# Side-chain chemistry at a minibinder's interface with an AA1-like protein

The site on this AA1-like domain-containing protein from leotiomyceta posed a mixed chemical problem. A binder had to accommodate a largely nonpolar N-terminal segment, loops with exposed backbone groups, and strands on which aliphatic and aromatic side chains lay beside arginines.

Target sequence: MHFSTIAVPAVFAALAAASNETVTVENLTIRDNDGVQAAELTLQPANVTCSANGSELVNYSVALCGNSNYRFAVNGSNSVYGLRLYKELGVAFGLYGEADHVPVYCHAGGNGQDDFVCDQVAALEVTISSA

Starting minibinder, 94 residues: MIKELKEKFIKEFNNDGFALLRAKLSDDIVVIAQAMTMKIYDEDGNLVTRHPLLLAYIKNGEPYIVYESDNVSEFDSMDDAIDEVFDELERQLQ

Computed backbone of the complex, before any changes:
């Protein structure tokens, strides 16, 4: 298979066909003190740990998951949070998906009445796709 | 119409900081676009903002890349970049 002058078969197979992947989110933890301050999670089956703090999470900004091809973003407040997941497959191309209301339970964090620690309490699967 | 796809894509990107497009223009042509704003740490440990952009199409089952960059830097804005790459898409599909 060929196109123009660029041929990277695996990347362009994903372009040529819609593709998707089911990602299981484990151990999701969110710290919210008058806004999301930190988030951590593990992605399976890849066994990738994602962690981000402060400004890395502002305005649904995309944070790296270590040295992996995965990225994530978190938004929301007041015990209602969204999670967006990304997998980089090539230059500016990847799989993307989201969960609108992640299954966390929030309890007092100890740093004032707006401070919460939220832990995952149910299974979460996110389908990420090329479209 | 390609202009309508572009305007929808620009609105989505400006509204959400993220846009995905897969649209069938005809039996033979599918358009694929992706844009996002991404914060990453560079080699020095500084937090920087990047703007990946892809515009591609599949014609008769064969993929073609109009533009790809992991960080748009040769345009004054993402709006200008999206404008220009969709103009180039129109030229390639004429």
């Amino acid at each position: 298979m060929h196109f123009s002058t660029i041929a990277v078969p695996a990347v362009f197979a994903a372009l040529a066909a819609a593709s998707n992947e089911t990602v299981t989110v484990e151990n999701l933890t969110i710290r919210d003190n008058d806004g999301v301050q930190a988030a951590e999670l593990t992605l399976q089956p890849a066994n990738v740990t994602c962690s981000a703090n402060g400004s890395e999470l502002v305005n649904y900004s995309v944070a790296l998951c270590g040295n992996s091809n995965y990225r994530f973003a978190v938004n929301g407040s007041n015990s209602v949070y969204g999670l967006r997941l990304y997998k980089e497959l090539g230059v500016a191309f990847g799989l993307y998906g989201e969960a609108d209301h992640v299954p966390v339970y929030c309890h007092a964090g100890g740093n004032g009445q707006d401070d919460f620690v939220c832990d995952q309490v149910a299974a979460l699967e996110v389908t990420i796709s090329s479209a | 119409m390609i202009k309508e796809l572009k305007e929808k894509f620009i609105k989505e990107f400006n509204n959400d900081g993220f846009a995905l497009l897969r649209a069938k223009l005809s039996d033979d042509i599918v358009v694929i676009a992706q844009a996002m704003t991404m914060k990453i740490y560079d080699e020095d440990g500084n937090l920087v903002t990047r703007h990946p952009l892809l515009l591609a199409y599949i014609k008769n089952g064969e993929p073609y890349i109009v533009y790809e960059s992991d960080n748009v830097s040769e345009f004054d804005s993402m709006d200008d970049a999206i404008d220009e790459v969709f103009d180039e898409l129109e030229r390639q599909l004429q």

All structures and outcomes here were computed with a structure prediction model rather than measured, and real binding may differ. Each mutant was compared with the parent, meaning the best design up to that point. Residues belong to the binder unless marked as the target's.

## The first helix and the face of the sheet

The substitution D16->G removed an aspartate in the first helix that only grazed target R84. The mutant came out far ahead in the prediction and became the parent. The G16 backbone formed a hydrogen bond to target R84. On the second strand, Q34 gained a hydrogen bond to target Y86, M36 reached target V62, and T37 paired its backbone with that valine, while contacts with target A18 and S130 were lost. Removing the side chain may have let the binder settle more closely against the target's strands.

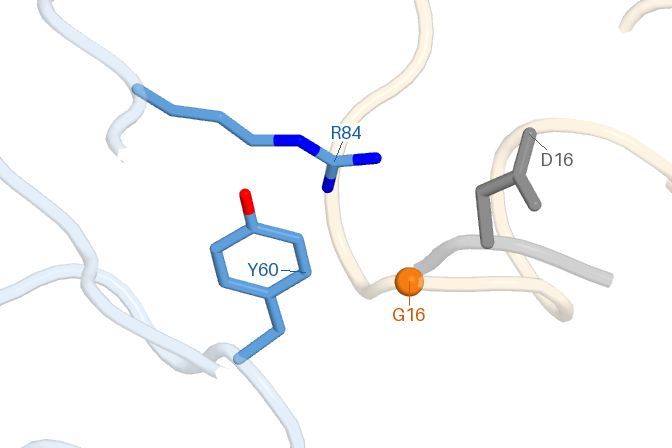
D16->G near target Y60 and R84, with the old side chain in gray, the new residue in orange and target residues in blue. Dashes in these pictures mark polar contacts in a single prediction; the discussion ignores those that don't recur across predictions.

The next mutant combined L20->R, Y41->K and L54->F on the first, second and fourth strands. L20 had rested on target Y96, Y41 had hydrogen-bonded to target N53 and touched target E56, and L54 had lain against target A92 and F93. The combination fell far behind in the prediction. R20 hydrogen-bonded to target Y96 and S129, and F54 additionally reached target L15, but K41 did not keep the bond to target N53, and G16 lost its bond to target R84. These losses may have outweighed the gains, although no single substitution could be blamed.

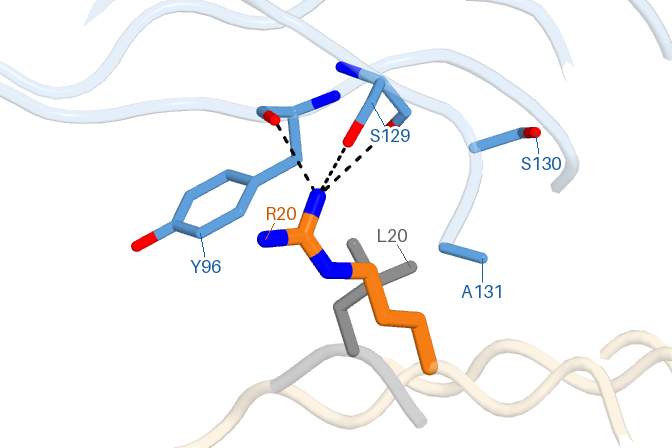
L20->R with target Y96, S129, S130 and A131.

I40->K, L47->I and L54->K changed the second, third and fourth strands together. I40 had contacted target L64, L47 target S55, and L54 target A92 and F93. This mutant also came out far behind, and the model could not place it reliably. Putting charged lysines against two nonpolar patches was a plausible cause, but their effect was not separated from that of L47->I.

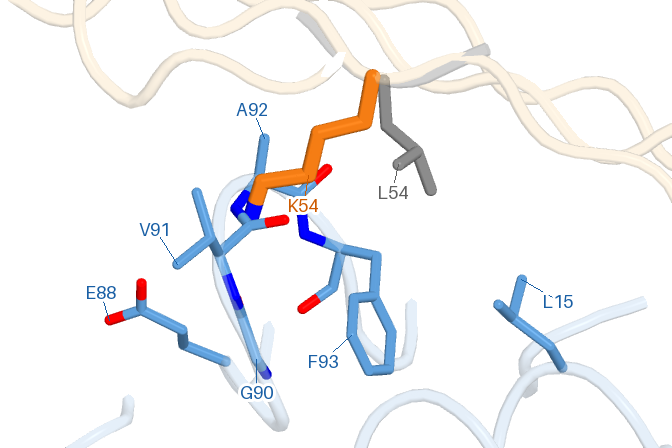
L54->K, overlaid on the parent's pose, with target L15, V91, A92 and F93.

## The fifth strand and the nonpolar patches

P63->E replaced a fifth-strand proline that lay against F12 and L15 in the target's N-terminal helix. The prediction put the mutant far behind the parent and gave it no dependable binding position. There were therefore no new contacts to explain why glutamate was disfavored in this background.

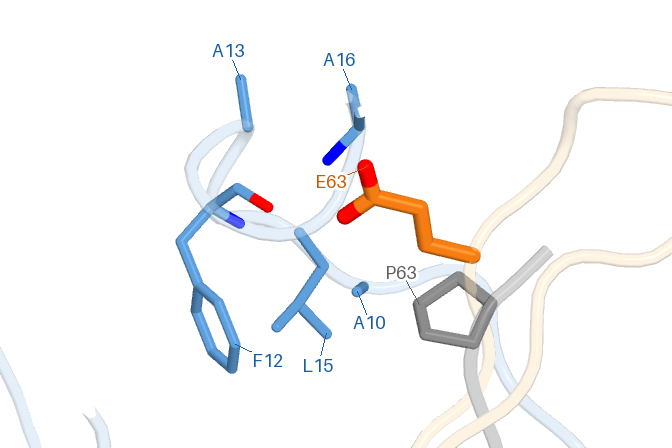
P63->E beside target F12, A13, L15 and A16.

M38->E, I65->E and S69->E introduced three glutamates. M38, on the second strand, had covered target V62, L64 and R71. On the fifth strand, I65 had no consistent partner and S69 only brushed target V91 and A92. The mutant finished far behind. E38 formed a salt bridge with target R71 but left target L64, E65 touched target V8, and E69 remained peripheral. R50 also came near the like-charged target R71, and I58 lost target A16. Reduced nonpolar packing and charge repulsion may both have contributed.

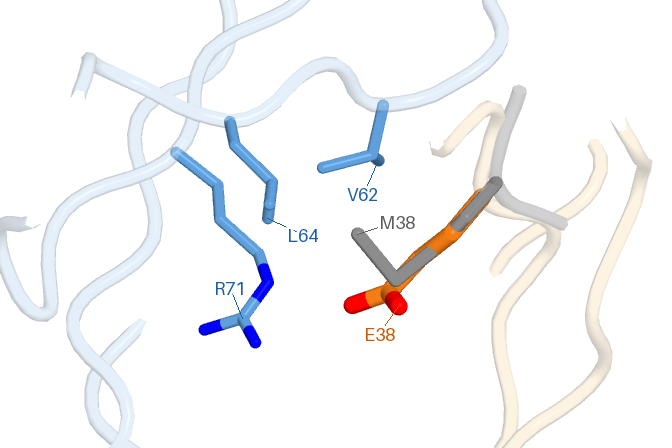
M38->E with target V62, L64 and R71.

S69->W put a large aromatic side chain in place of the serine at the fringe of target V91 and A92. It came out behind in the prediction. The tryptophan made no more than the same glancing contact, so the interface offered no clear reason for the decline.

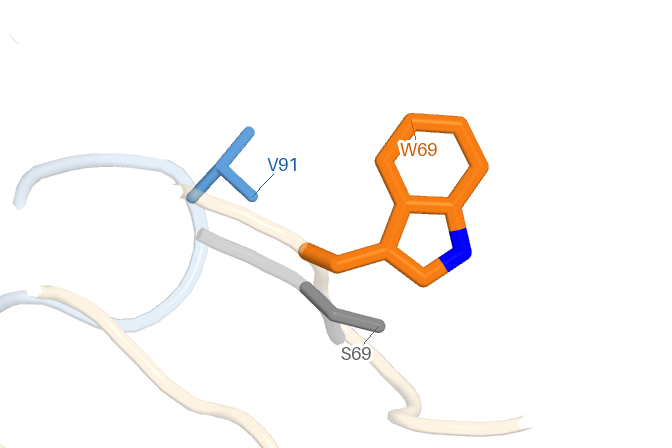
S69->W near target V91.

## The first and second strands

L20->R was then made alone, replacing the leucine that rested on target Y96. This mutant came out ahead and became the parent, now carrying G16 and R20. The arginine kept the contact with target Y96, reached target A131 and hydrogen-bonded to the backbone of target S129. Meanwhile, Q34 exchanged its contacts with target Y86, F93 and G94 for a bond to the backbone of target A92. Arginine probably suited the position because its aliphatic stem could lie on the ring while its polar tip reached farther. The earlier setback with R20 thus appeared to depend on Y41->K, L54->F or both.

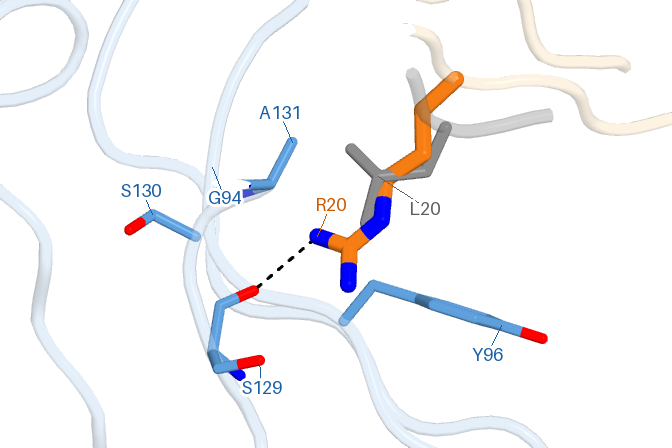
L20->R among target G94, Y96, S129, S130 and A131.

M38->E, also made alone, changed the methionine spanning target V62, L64 and R71. The prediction placed it behind the parent. Of those partners, E38 retained only target V62, and this time no salt bridge formed. L47 gained contact with target E56, while R50 again approached target R71. Both mutants containing E38 suggested that a carboxylate was a poor replacement for methionine's flexible, nonpolar coverage of this patch.

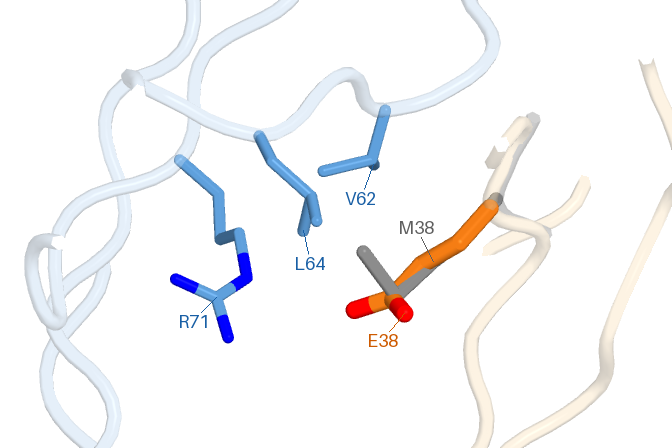
M38->E facing target V62, L64 and R71.

## The target's N-terminal segment and the loop around its A92

P63->E, Y64->F and E68->Q were combined on the fifth strand. In the parent, P63 touched target F12, Y64 had no stable target contact, and E68 leaned on target V91. The mutant came out ahead in the prediction, and all three substitutions were carried forward. E63 hydrogen-bonded to the backbone of target F12 and A16 and lay against target F12 and L15. F64 met target T5, Q68 added a bond to the backbone of target V91, and I32 lost target F93. Because P63->E alone had fallen far behind on an earlier parent, its effect probably depended on the accompanying substitutions or on R20. None of the three could be credited individually.

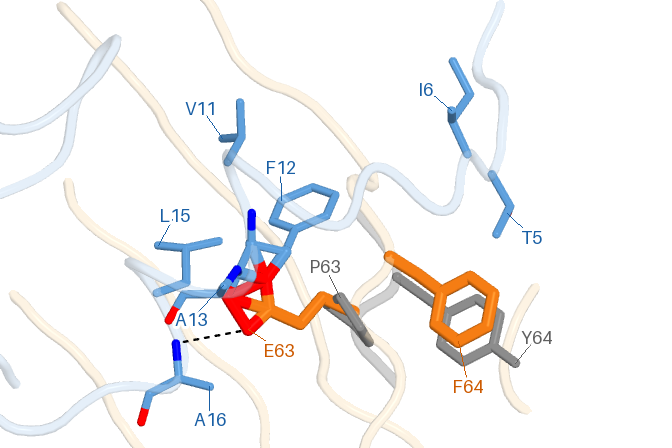
P63->E and Y64->F with target T5, F12, L15 and A16.

Q34->V shortened the second-strand residue that hydrogen-bonded to the backbone of target A92. The mutant landed far behind the new parent. V34 still touched target A92 and F64 gained target A7, but the hydrogen bond was gone. The position seemed to need a polar group able to reach the target's backbone.

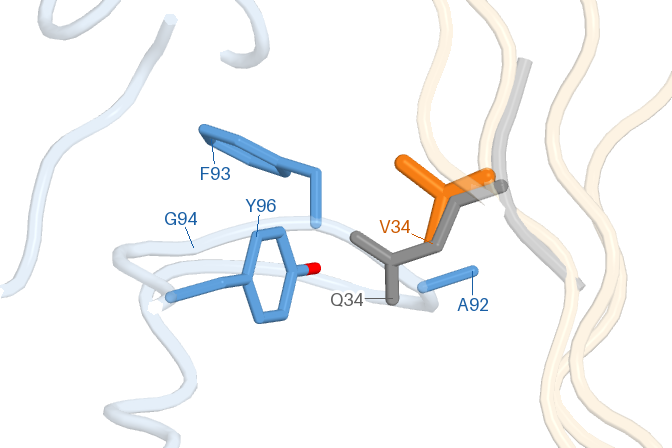
Q34->V with target A92, F93, G94 and Y96.

Y67->I exchanged a fifth-strand tyrosine that sat against target F3 for a branched aliphatic residue. It came out far behind, with no trustworthy arrangement of the complex. Isoleucine may have been unable to replace the broad contact between the two aromatic rings.

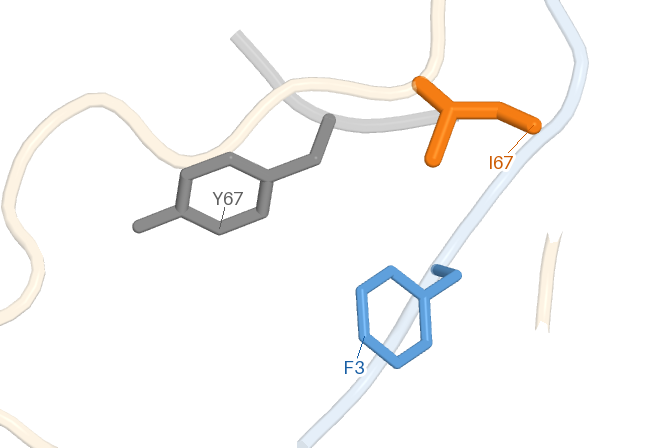
Y67->I, superimposed on the parent's pose, beside target F3.

D70->Y altered a loop aspartate that only skimmed target V91. The prediction left this mutant far behind and its placement uncertain. Such a slight original contact did not explain so large an effect.

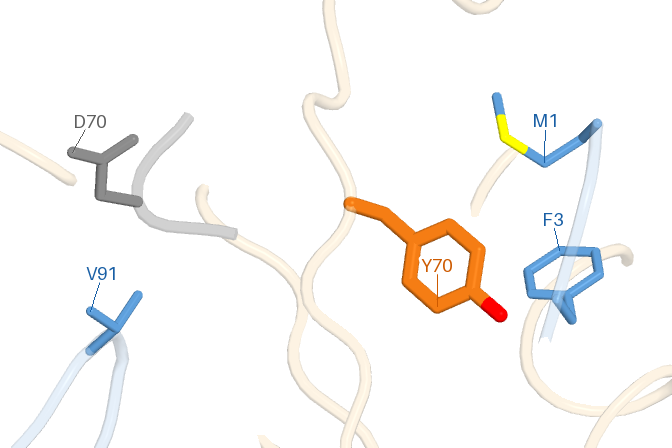
D70->Y, laid onto the parent's pose, with target M1, F3 and V91.

Q92->N shortened a glutamine in the second helix that lightly touched target F3, S4 and T5. The mutant came out about level with the parent, which was retained. N92 made no consistent contact, suggesting that this side chain contributed little to the interface.

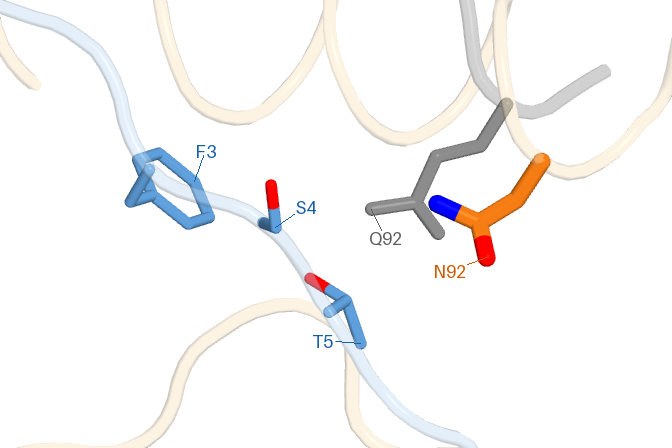
Q92->N near target F3, S4 and T5.

## The second and third strands and their surroundings

L47->H replaced the third-strand leucine that contacted target S55. The mutant fell far behind in the prediction, even though H47 kept that contact and added target E56. The contacts did not account for this, although a polar ring may have fitted the position less well than leucine.

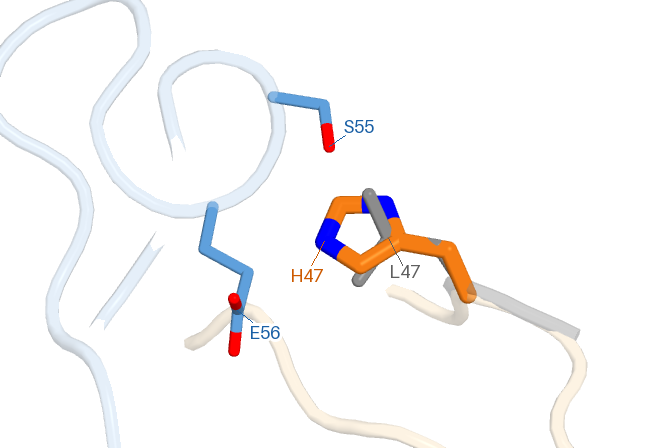
L47->H with target S55 and E56.

T37->F, P52->F and Q68->L were made together. T37 had paired its backbone with target V62, the loop residue P52 had rested on target A92, and Q68 had both touched and hydrogen-bonded to target V91. This mutant came out far behind and could not be positioned with confidence. Leucine could not supply glutamine's side-chain hydrogen bond, and the phenylalanines may have disturbed the strand pairing or the loop, but these effects were not separated.

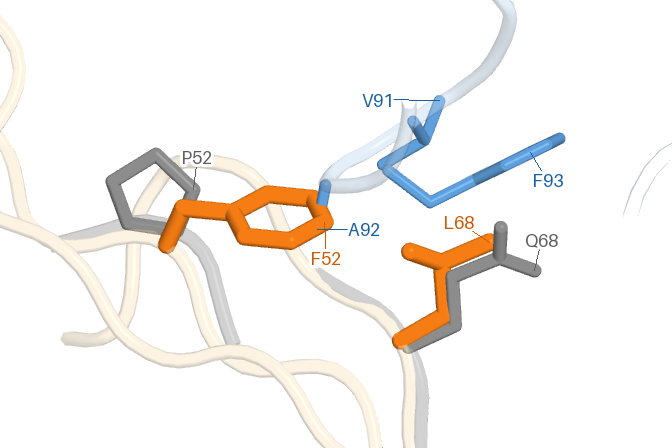
Q68->L and P52->F, overlaid on the parent's pose, with target V91, A92 and F93.

Q34->I placed isoleucine where glutamine bonded to the backbone of target A92. The prediction put it far behind, without a reliable binding position. As with valine, a branched nonpolar side chain probably could not stand in for the amide.

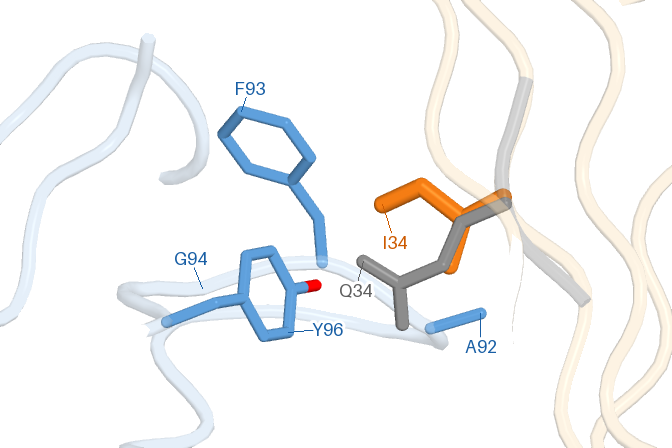
Q34->I near target A92, F93, G94 and Y96.

## The whole interface

The best design carried D16->G, L20->R, P63->E, Y64->F and E68->Q. It came out far ahead of the starting design in the prediction, with a confidently modelled interface.

Final sequence: MIKELKEKFIKEFNNGGFARLRAKLSDDIVVIAQAMTMKIYDEDGNLVTRHPLLLAYIKNGEEFIVYQSDNVSEFDSMDDAIDEVFDELERQLQ

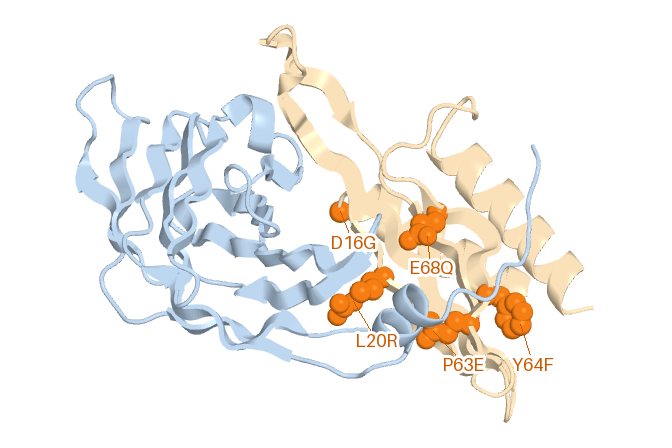
The final complex, with the target in pale blue, the binder in pale orange and the side chains that differ from the start as orange spheres.

The predictions favored a binder whose second strand paired with target V62 through the backbones of T37 and K39. Nonpolar side chains covered the surrounding surface: F18 on target Y86 and Y96, M36, M38 and I40 across target V62 and L64, and L54 on target A92 and F93. Single substitutions supported glycine at 16, arginine at 20, glutamine at 34, methionine at 38, leucine at 47 and an aromatic tyrosine at 67 against target F3. Long polar side chains that reached the target's backbone were a recurring feature, although E63 and Q68 were favored only as a set with F64.

The predictions argued against branched nonpolar residues at 34, glutamate at 38, histidine at 47, isoleucine at 67 and bulky aromatics at 69 or 70. They also disfavored glutamate at 63 when it was introduced alone, and a combination that put lysines on the nonpolar contacts at 40 and 54.